Designing a minibinder against a DUF4844 domain-containing protein from Hymenobacter

The target is a DUF4844 domain-containing protein from Hymenobacter, and the sequence below may be one domain of it. The binder is a minibinder of 65 residues.

Target sequence: MQTTLFQKLESYVTRNNFPLADWDQRGLMPSSEETQQEMQVALVDFLRFLQSCIATLAPGSKPLTLAVQEYLEEWDIIEFDTEEREYLYDLACEILLIVGVNPDDISI

Starting binder sequence: GMSPADAAEYQQLREQDRELAKRPKRSPEWREEMAEVLRRIATIGERYGLRGPPIRLIEAIEARQ

Modelled complex:
């Protein structure tokens, strides 16, 4: 399970998460390529955090949910505008489902 | 898409959103300014089917909730 989950998370690390079609599908106006690169850096930091967590914490477990809550409270996305933060939170919710964390259990 | 005038205004509003987000204080003046910027973004975005900030978020900012 963890090997498969690690690979699913790695796919987000290596893909383009911000193609024009995905901005359109989410109802958001695209940001500059430079800003998208900065958004990718922030997303990768979250993904690497999760990959580290699932090495020792069970998917869907309460300890994993608590670790995620603490991380997201301090996630360094303050420099992005409202639409960019919405996109990042959309992706974070998709990614949390991969590791069995219900986004409804996260308060941010 | 967006008319050139709306696109220019939308881009200016997004720049204001970003600048306000970087401020370390959340004063009453900041709340009024941020709410106005987000309301204008939402108004323009609605014309073009964009998601935009939720009205409830804007109202919460104004009401300090």
């Amino acid at each position: 399970m963890q090997t498969t989950l690690f690979q699913k998370l790695e796919s987000y690390v290596t893909r383009n998460n911000f193609p024009l079609a995905d901005w359109d599908q989410r109802g958001l106006m695209p940001s500059s390529e430079e800003t998208q690169q900065e958004m990718q850096v922030a997303l990768v930091d979250f993904l690497r955090f999760l990959q580290s967590c699932i090495a020792t914490l069970a998917p869907g477990s309460k300890p994993l949910t608590l670790a995620v809550q603490e991380y997201l409270e301090e996630w360094d996305i303050i420099e992005f505008d409202t639409e960019e933060r919405e996109y990042l939170y959309d992706l974070a919710c998709e990614i949390l489902l991969i590791v069995g964390v219900n986004p409804d259990d996260i308060s941010i | 898409g967006m008319s050139p005038a709306d696109a220019a205004e939308y881009q200016q509003l997004r720049e204001q959103d970003r600048e306000l987000a970087k401020r370390p204080k959340r004063s009453p003046e900041w709340r009024e300014e941020m709410a106005e910027v987000l309301r204008r973004i939402a108004t323009i975005g609605e014309r073009y089917g964009l998601r935009g900030p939720p009205i409830r978020l804007i109202e919460a900012i104004e009401a300090r909730q």

All structures here were modelled, and every effect on binding is a prediction read from those models, not a measurement.

The site on the target combined a loop running from Gly27 to Ser31, a second loop from Ile78 to Asp81, and helical residues including Arg26, Thr35, Thr82 to Glu86 and Asp90. It was rich in acidic side chains (Glu79, Asp81, Glu83, Glu84, Glu86, Asp90), with a nonpolar patch at Leu28 and Met29. The starting binder met it mainly with its first helix. There, Tyr10 lay against the target's Met29 and Glu83 and hydrogen-bonded to Glu83, while Arg14 and Arg18 paired with acidic residues. A binder loop added Leu50, against Met29, and Arg51, near Glu86 and Asp90. Binder Met2 also touched Met29.

The first design carried p.Arg14Asn, in the middle of the binder's first helix. Arg14 formed salt bridges with the target's Asp81, Glu83 and Glu84, and hydrogen bonds to Ser31 and the backbone of Met29. With p.Arg14Asn introduced, the predicted affinity of the binder for the target fell sharply. The starting design stayed the best design so far. The model gave no reliable placement for the variant, so Asn14's contacts are unknown. A likely reason is that asparagine is neutral and shorter, and cannot replace arginine's charge pairing.

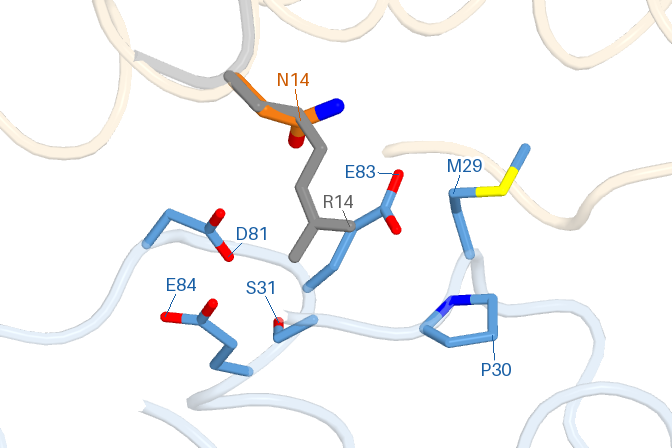
Close-up of p.Arg14Asn laid onto the earlier design's pose, with the old side chain in gray, the new one in orange, and target residues Met29, Pro30, Ser31, Asp81, Glu83 and Glu84 in blue. Here and below, any dashes link polar atoms that lie close in one sampled model; the text follows the consensus of the predictions, so the two can differ.

The next design combined p.Asp17Glu/p.Leu50Ile. Asp17, on the first helix, hydrogen-bonded to the side chain and backbone of the target's Thr82, despite sitting close to the like-charged Asp81. Leu50, in the loop, lay against Met29. For binding to the target, p.Asp17Glu/p.Leu50Ile was predicted to be very harmful, and the starting design was kept. No new contacts could be read with confidence. Glutamate keeps the charge but is longer, which may have suited the space beside Thr82 poorly; the pair alone cannot show which replacement did the damage.

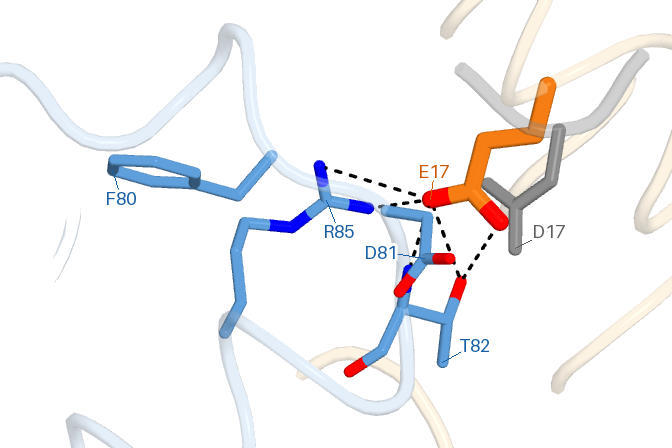
Close-up of p.Asp17Glu, with target residues Phe80, Asp81, Thr82 and Arg85.

Next came p.Arg51Tyr, in the binder loop. Arg51 formed salt bridges with the target's Glu86 and Asp90, lay against Gly27 and Leu28, and shared a backbone-to-backbone hydrogen bond with Gly27. The model suggested that p.Arg51Tyr left affinity for the target lower than before, so the starting design remained in place. The variant's pose was too uncertain to describe Tyr51's surroundings. The probable cost was the positive charge, since tyrosine has none to offer Glu86 and Asp90.

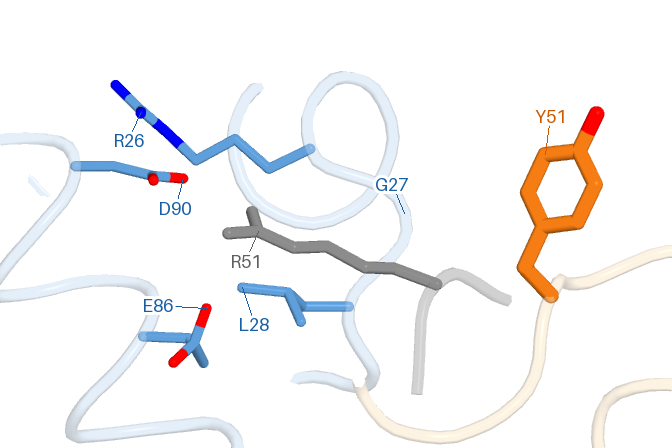
Close-up of p.Arg51Tyr laid onto the earlier design's pose, with target residues Arg26, Gly27, Leu28, Glu86 and Asp90.

The following design tested p.Leu50Met on its own. Leu50 was the loop residue resting against the target's Met29. With p.Leu50Met introduced, the predicted affinity of the binder for the target fell, and the best design so far did not change. Where Met50 would settle was not resolved. Methionine is also nonpolar and of similar size, so neither polarity nor the available contacts explain the loss.

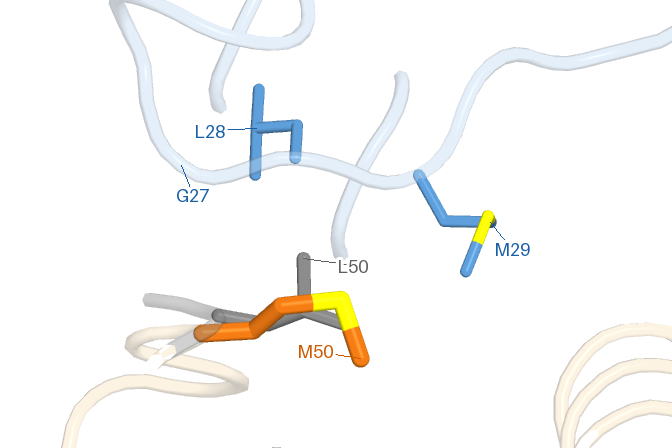
Close-up of p.Leu50Met laid onto the earlier design's pose, with target residues Gly27, Leu28 and Met29.

Then p.Pro53Tyr was tried, a little further along the same loop. Pro53 made only slight contact with the target's Thr82. For binding to the target, p.Pro53Tyr was predicted to be harmful, and the starting design was retained. Again the model did not commit to a binding pose. Tyrosine is much bulkier than proline and may have crowded this edge of the interface, though no contacts were available to confirm it.

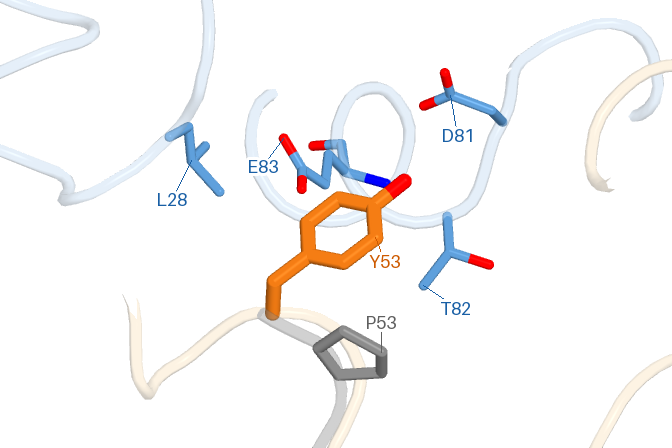
Close-up of p.Pro53Tyr laid onto the earlier design's pose, with target residues Leu28, Asp81, Thr82 and Glu83.

Another design carried p.Arg18Asn, one helical turn beyond Arg14. Arg18 formed salt bridges with the target's Asp81 and Glu84 and hydrogen-bonded to the backbone of Glu79. The model suggested that p.Arg18Asn left affinity for the target far lower than before, and the replacement was dropped. Asn18 could not be placed dependably. As at position 14, the loss of a long, positively charged side chain facing acidic residues is the likely cause.

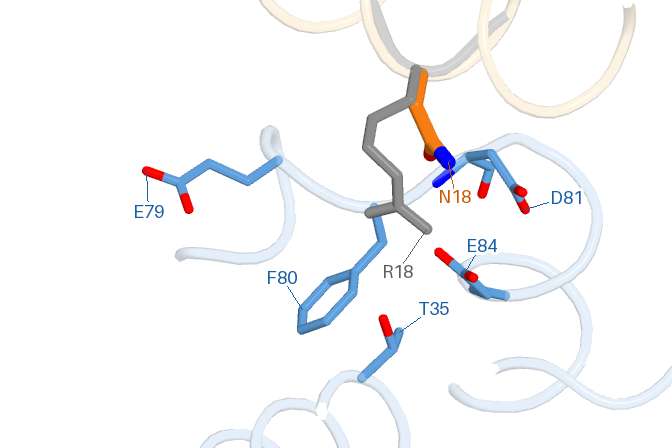
Close-up of p.Arg18Asn laid onto the earlier design's pose, with target residues Thr35, Glu79, Phe80, Asp81 and Glu84.

The design after that paired p.Ala21Val/p.Arg51Asp. Ala21, on the first helix, just brushed the target's Ile78, Phe80 and Arg85. Arg51 held its salt bridges with Glu86 and Asp90 and its contacts with Gly27 and Leu28. With p.Ala21Val/p.Arg51Asp introduced, the predicted affinity of the binder for the target fell, leaving the starting design as the best so far. The new contacts were not dependable. Aspartate would put a negative charge near Glu86 and Asp90, a plausible source of repulsion, but the effect of Val21 cannot be separated from it.

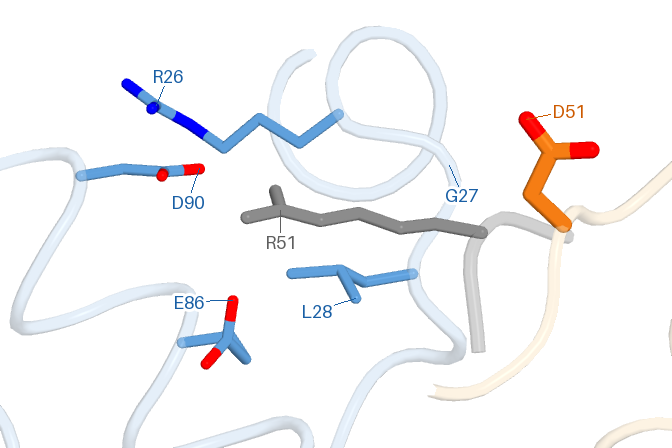
Close-up of p.Arg51Asp laid onto the earlier design's pose, with target residues Arg26, Gly27, Leu28, Glu86 and Asp90.

Next was p.Gln16Arg, on the first helix. Gln16 had no lasting contact with the target. For binding to the target, p.Gln16Arg was predicted to be beneficial, so it was carried forward as the new best design so far. Arg16 made no steady contact either, and the modelled interface does not explain the gain.

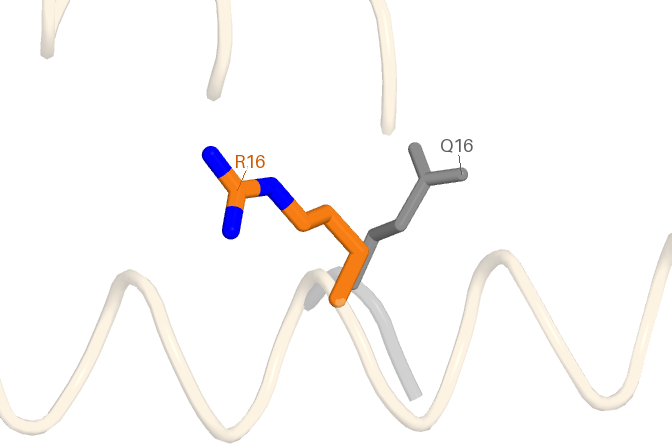
Close-up of p.Gln16Arg, with no target residue close enough to be drawn.

Building on Arg16, the next design returned to position 21 with p.Ala21Leu alone. Ala21 still made only slight contact with the target's Ile78, Phe80 and Arg85. The model suggested that p.Ala21Leu left affinity for the target much higher than before, and it was carried forward too. Leu21 lay against Asp81 and Arg85. Elsewhere, binder Lys22 gained a salt bridge with Glu79, and Leu50 reached Leu28. The larger nonpolar side chain probably filled space that alanine had left open.

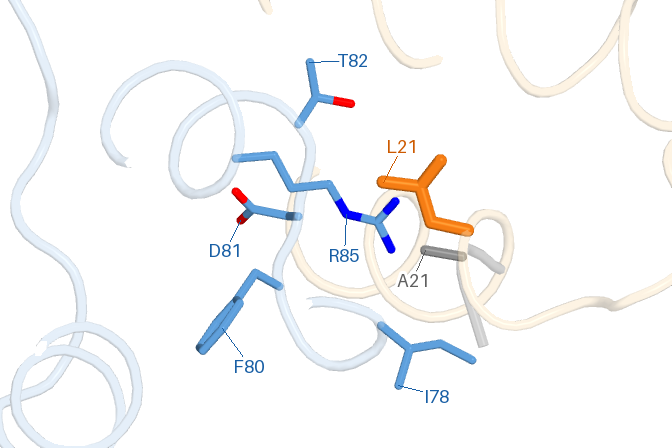
Close-up of p.Ala21Leu, with target residues Ile78, Phe80, Asp81, Thr82 and Arg85.

Position 14 was then revisited with p.Arg14Tyr. Arg14 still paired with the target's Asp81, Glu83 and Glu84, and hydrogen-bonded to Ser31 and the backbone of Met29. With p.Arg14Tyr introduced, the predicted affinity of the binder for the target fell steeply, so Arg14 was kept. The variant had no well-defined pose. Tyrosine is large but uncharged, so the missing positive charge is a reason that fits both replacements tried here.

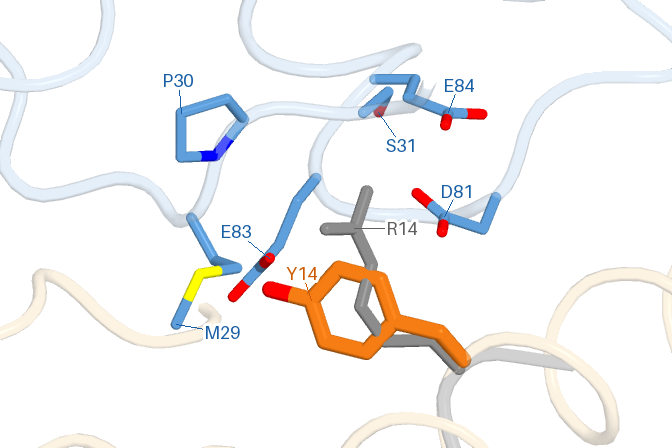
Close-up of p.Arg14Tyr laid onto the earlier design's pose, with target residues Met29, Pro30, Ser31, Asp81, Glu83 and Glu84.

The next design changed the start of the first helix with p.Tyr10Val. Tyr10 lay against the target's Met29 and hydrogen-bonded to Glu83. For binding to the target, p.Tyr10Val was predicted to be severely harmful, and Tyr10 stayed. Val10 only grazed Met29. Binder Met2 lost its contact with Met29 and Leu50 its contact with Leu28, while Pro53 moved against Glu83. Valine is smaller and has no polar group to bond with Glu83, which probably accounts for much of the loss.

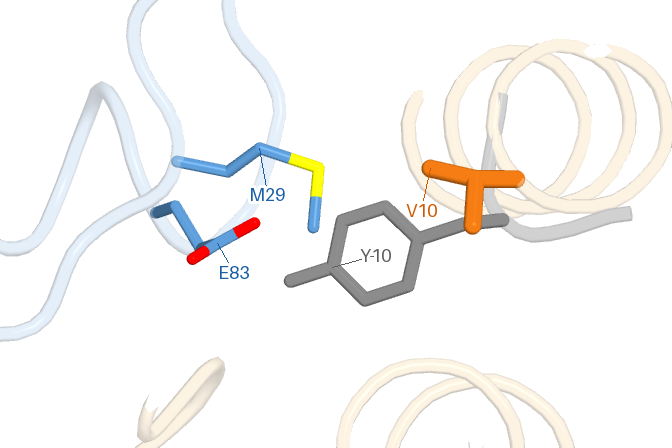
Close-up of p.Tyr10Val, with target residues Met29 and Glu83.

Then came p.Leu50Tyr. In the best design so far, Leu50 lay against the target's Gly27, Leu28 and Met29. The model suggested that p.Leu50Tyr left affinity for the target lower than before, and leucine was retained. Tyr50 still covered Leu28 and Met29 but no longer Gly27. Pro53 gained contact with Glu83, while Tyr10 lost its hydrogen bond to that residue. The bulkier ring may have disturbed the neighbouring contacts.

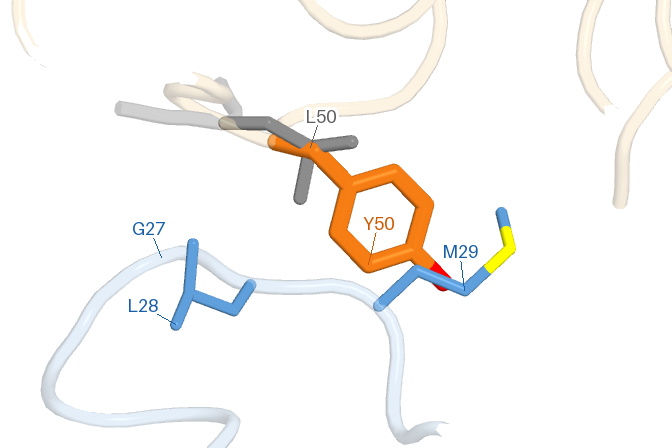
Close-up of p.Leu50Tyr, with target residues Gly27, Leu28 and Met29.

The following design combined p.Arg18Lys/p.Pro54Ala. Arg18 paired with the target's Asp81 and Glu84, lay against Glu79 and hydrogen-bonded to its backbone; Pro54, in the loop, rested on Glu86. With p.Arg18Lys/p.Pro54Ala introduced, the predicted affinity of the binder for the target fell, so neither was kept. Lys18 lay against Glu79 and Asp81 without the former salt bridges or hydrogen bond. Ala54 made a backbone hydrogen bond to Glu86, Gly52 gained one with the backbone of Gly27, and Pro53 touched Glu83, but Leu50 left Leu28. The lost polar contacts at position 18 may have outweighed these gains, though the two replacements were not separated.

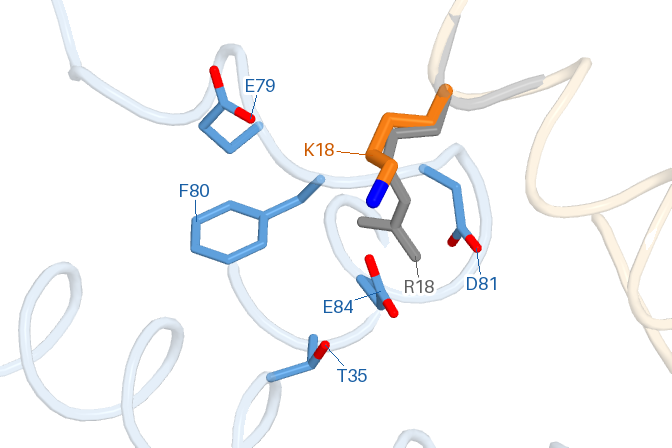
Close-up of p.Arg18Lys, with target residues Thr35, Glu79, Phe80, Asp81 and Glu84.

Position 10 was tested again with p.Tyr10Arg. Tyr10 was still resting on the target's Met29 and hydrogen-bonded to Glu83. For binding to the target, p.Tyr10Arg was predicted to be highly harmful, and it was not carried forward. Arg10 formed a salt bridge with Glu83 but lost the contact with Met29. Charge pairing apparently did not make up for the missing aromatic side chain.

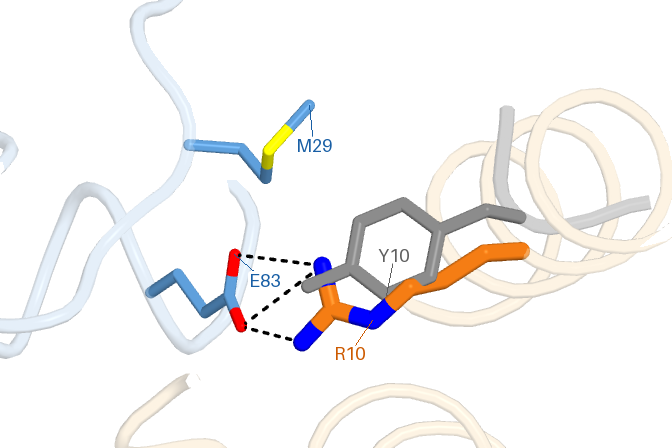
Close-up of p.Tyr10Arg, with target residues Met29 and Glu83.

The next design joined p.Leu21Trp/p.Arg64Ala. Leu21 lay against the target's Asp81 and Arg85, while Arg64, near the binder's C-terminus, had no steady contact. The model suggested that p.Leu21Trp/p.Arg64Ala left affinity for the target higher than before, and both were carried forward. Trp21 kept Leu21's contacts and added a hydrogen bond to Thr82; Tyr10 also came to lie against Glu83. Ala64 touched nothing on the target. Tryptophan's larger surface and polar ring group offer a plausible reason, but Ala64's share is unknown.

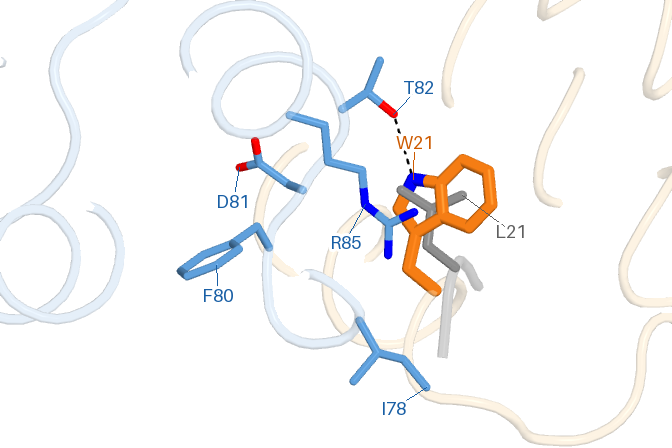
Close-up of p.Leu21Trp, with target residues Ile78, Phe80, Asp81, Thr82 and Arg85.

On that background, p.Leu38Arg was introduced in the binder's second helix. Leu38 lay against the target's Thr82. With p.Leu38Arg introduced, the predicted affinity of the binder for the target fell heavily, and Leu38 was kept. Arg38 still touched Thr82 and gained a salt bridge with Glu83, but the whole pose shifted. Tyr10 lost its contacts with Glu83, and Arg14 its salt bridge there, while Arg18 came to rest on Glu79. The new arginine may have competed for Glu83.

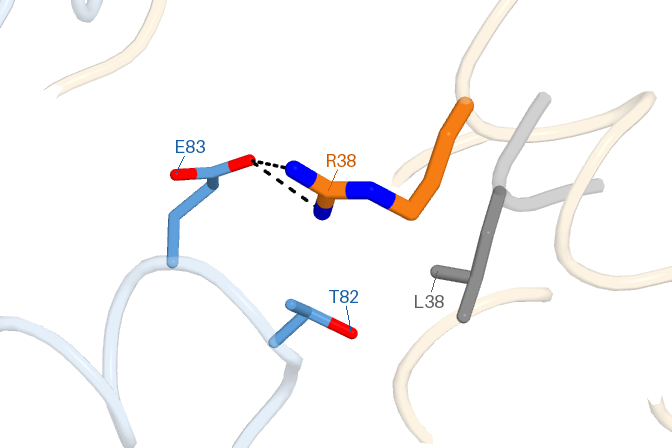
Close-up of p.Leu38Arg, with target residues Thr82 and Glu83.

The next design tried p.Leu50Ile without a partner. Leu50 lay against the target's Leu28 and Met29. For binding to the target, p.Leu50Ile was predicted to be strongly harmful, and the best design so far stood. Ile50 kept Met29 but lost Leu28. Tyr10 and Arg14 also lost contacts with Glu83, while Arg18 gained one with Glu79 and binder Leu57 one with Glu86. Isoleucine is equally nonpolar, so its different shape is the likelier problem.

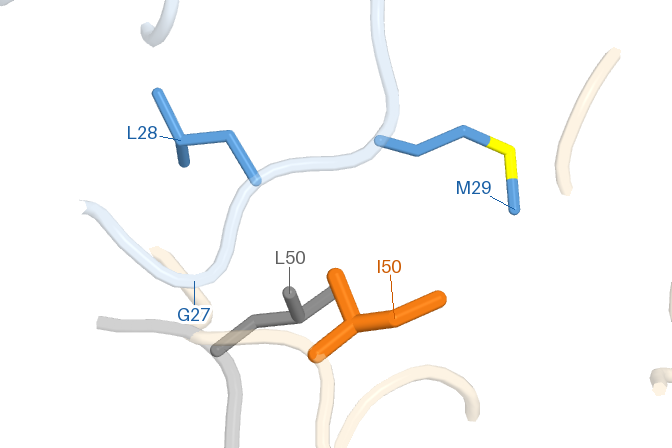
Close-up of p.Leu50Ile, with target residues Gly27, Leu28 and Met29.

The best design overall therefore carried p.Gln16Arg/p.Ala21Trp/p.Arg64Ala relative to the start, and its predicted affinity was much higher.

Final binder sequence: GMSPADAAEYQQLRERDRELWKRPKRSPEWREEMAEVLRRIATIGERYGLRGPPIRLIEAIEAAQ

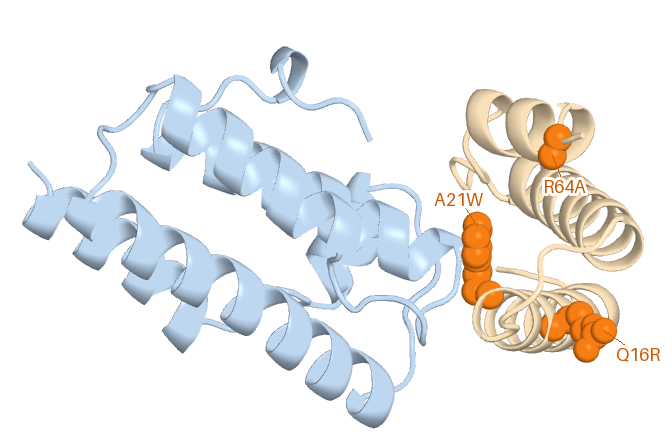
The whole final complex, with the target in pale blue, the binder in pale orange, and the side chains that differ from the start as orange spheres.

For this target, the predictions favor a first binder helix that answers the acidic surface with arginine. Arg14 should stay: neutral asparagine and tyrosine were both far worse. Arg18 also looks important, since asparagine was far worse; lysine lost ground too, but only alongside p.Pro54Ala. Position 10 favors tyrosine, which both covers Met29 and bonds to Glu83; neither valine nor arginine did both. Position 21 rewards size: leucine was a large gain over alanine, and tryptophan, with p.Arg64Ala, a further one. Valine there was seen only beside p.Arg51Asp, so it remains unjudged.

In the loop, position 50 favors leucine against Leu28 and Met29, as methionine, tyrosine and isoleucine all did worse. Position 51 favors arginine facing Glu86 and Asp90; tyrosine was worse, and so was aspartate, though only in a pair. Pro53 is better not replaced by tyrosine, and Leu38 is better left nonpolar than made a competing arginine. Asp17 is worth keeping for its bonds to Thr82, although glutamate was tried only with p.Leu50Ile, which was harmful by itself later. Arg16 is favored without a contact to explain it. Above all, the predictions advise against giving up positive charge at 14, 18 or 51, and against assuming that a new salt bridge will repay lost packing or a shifted pose.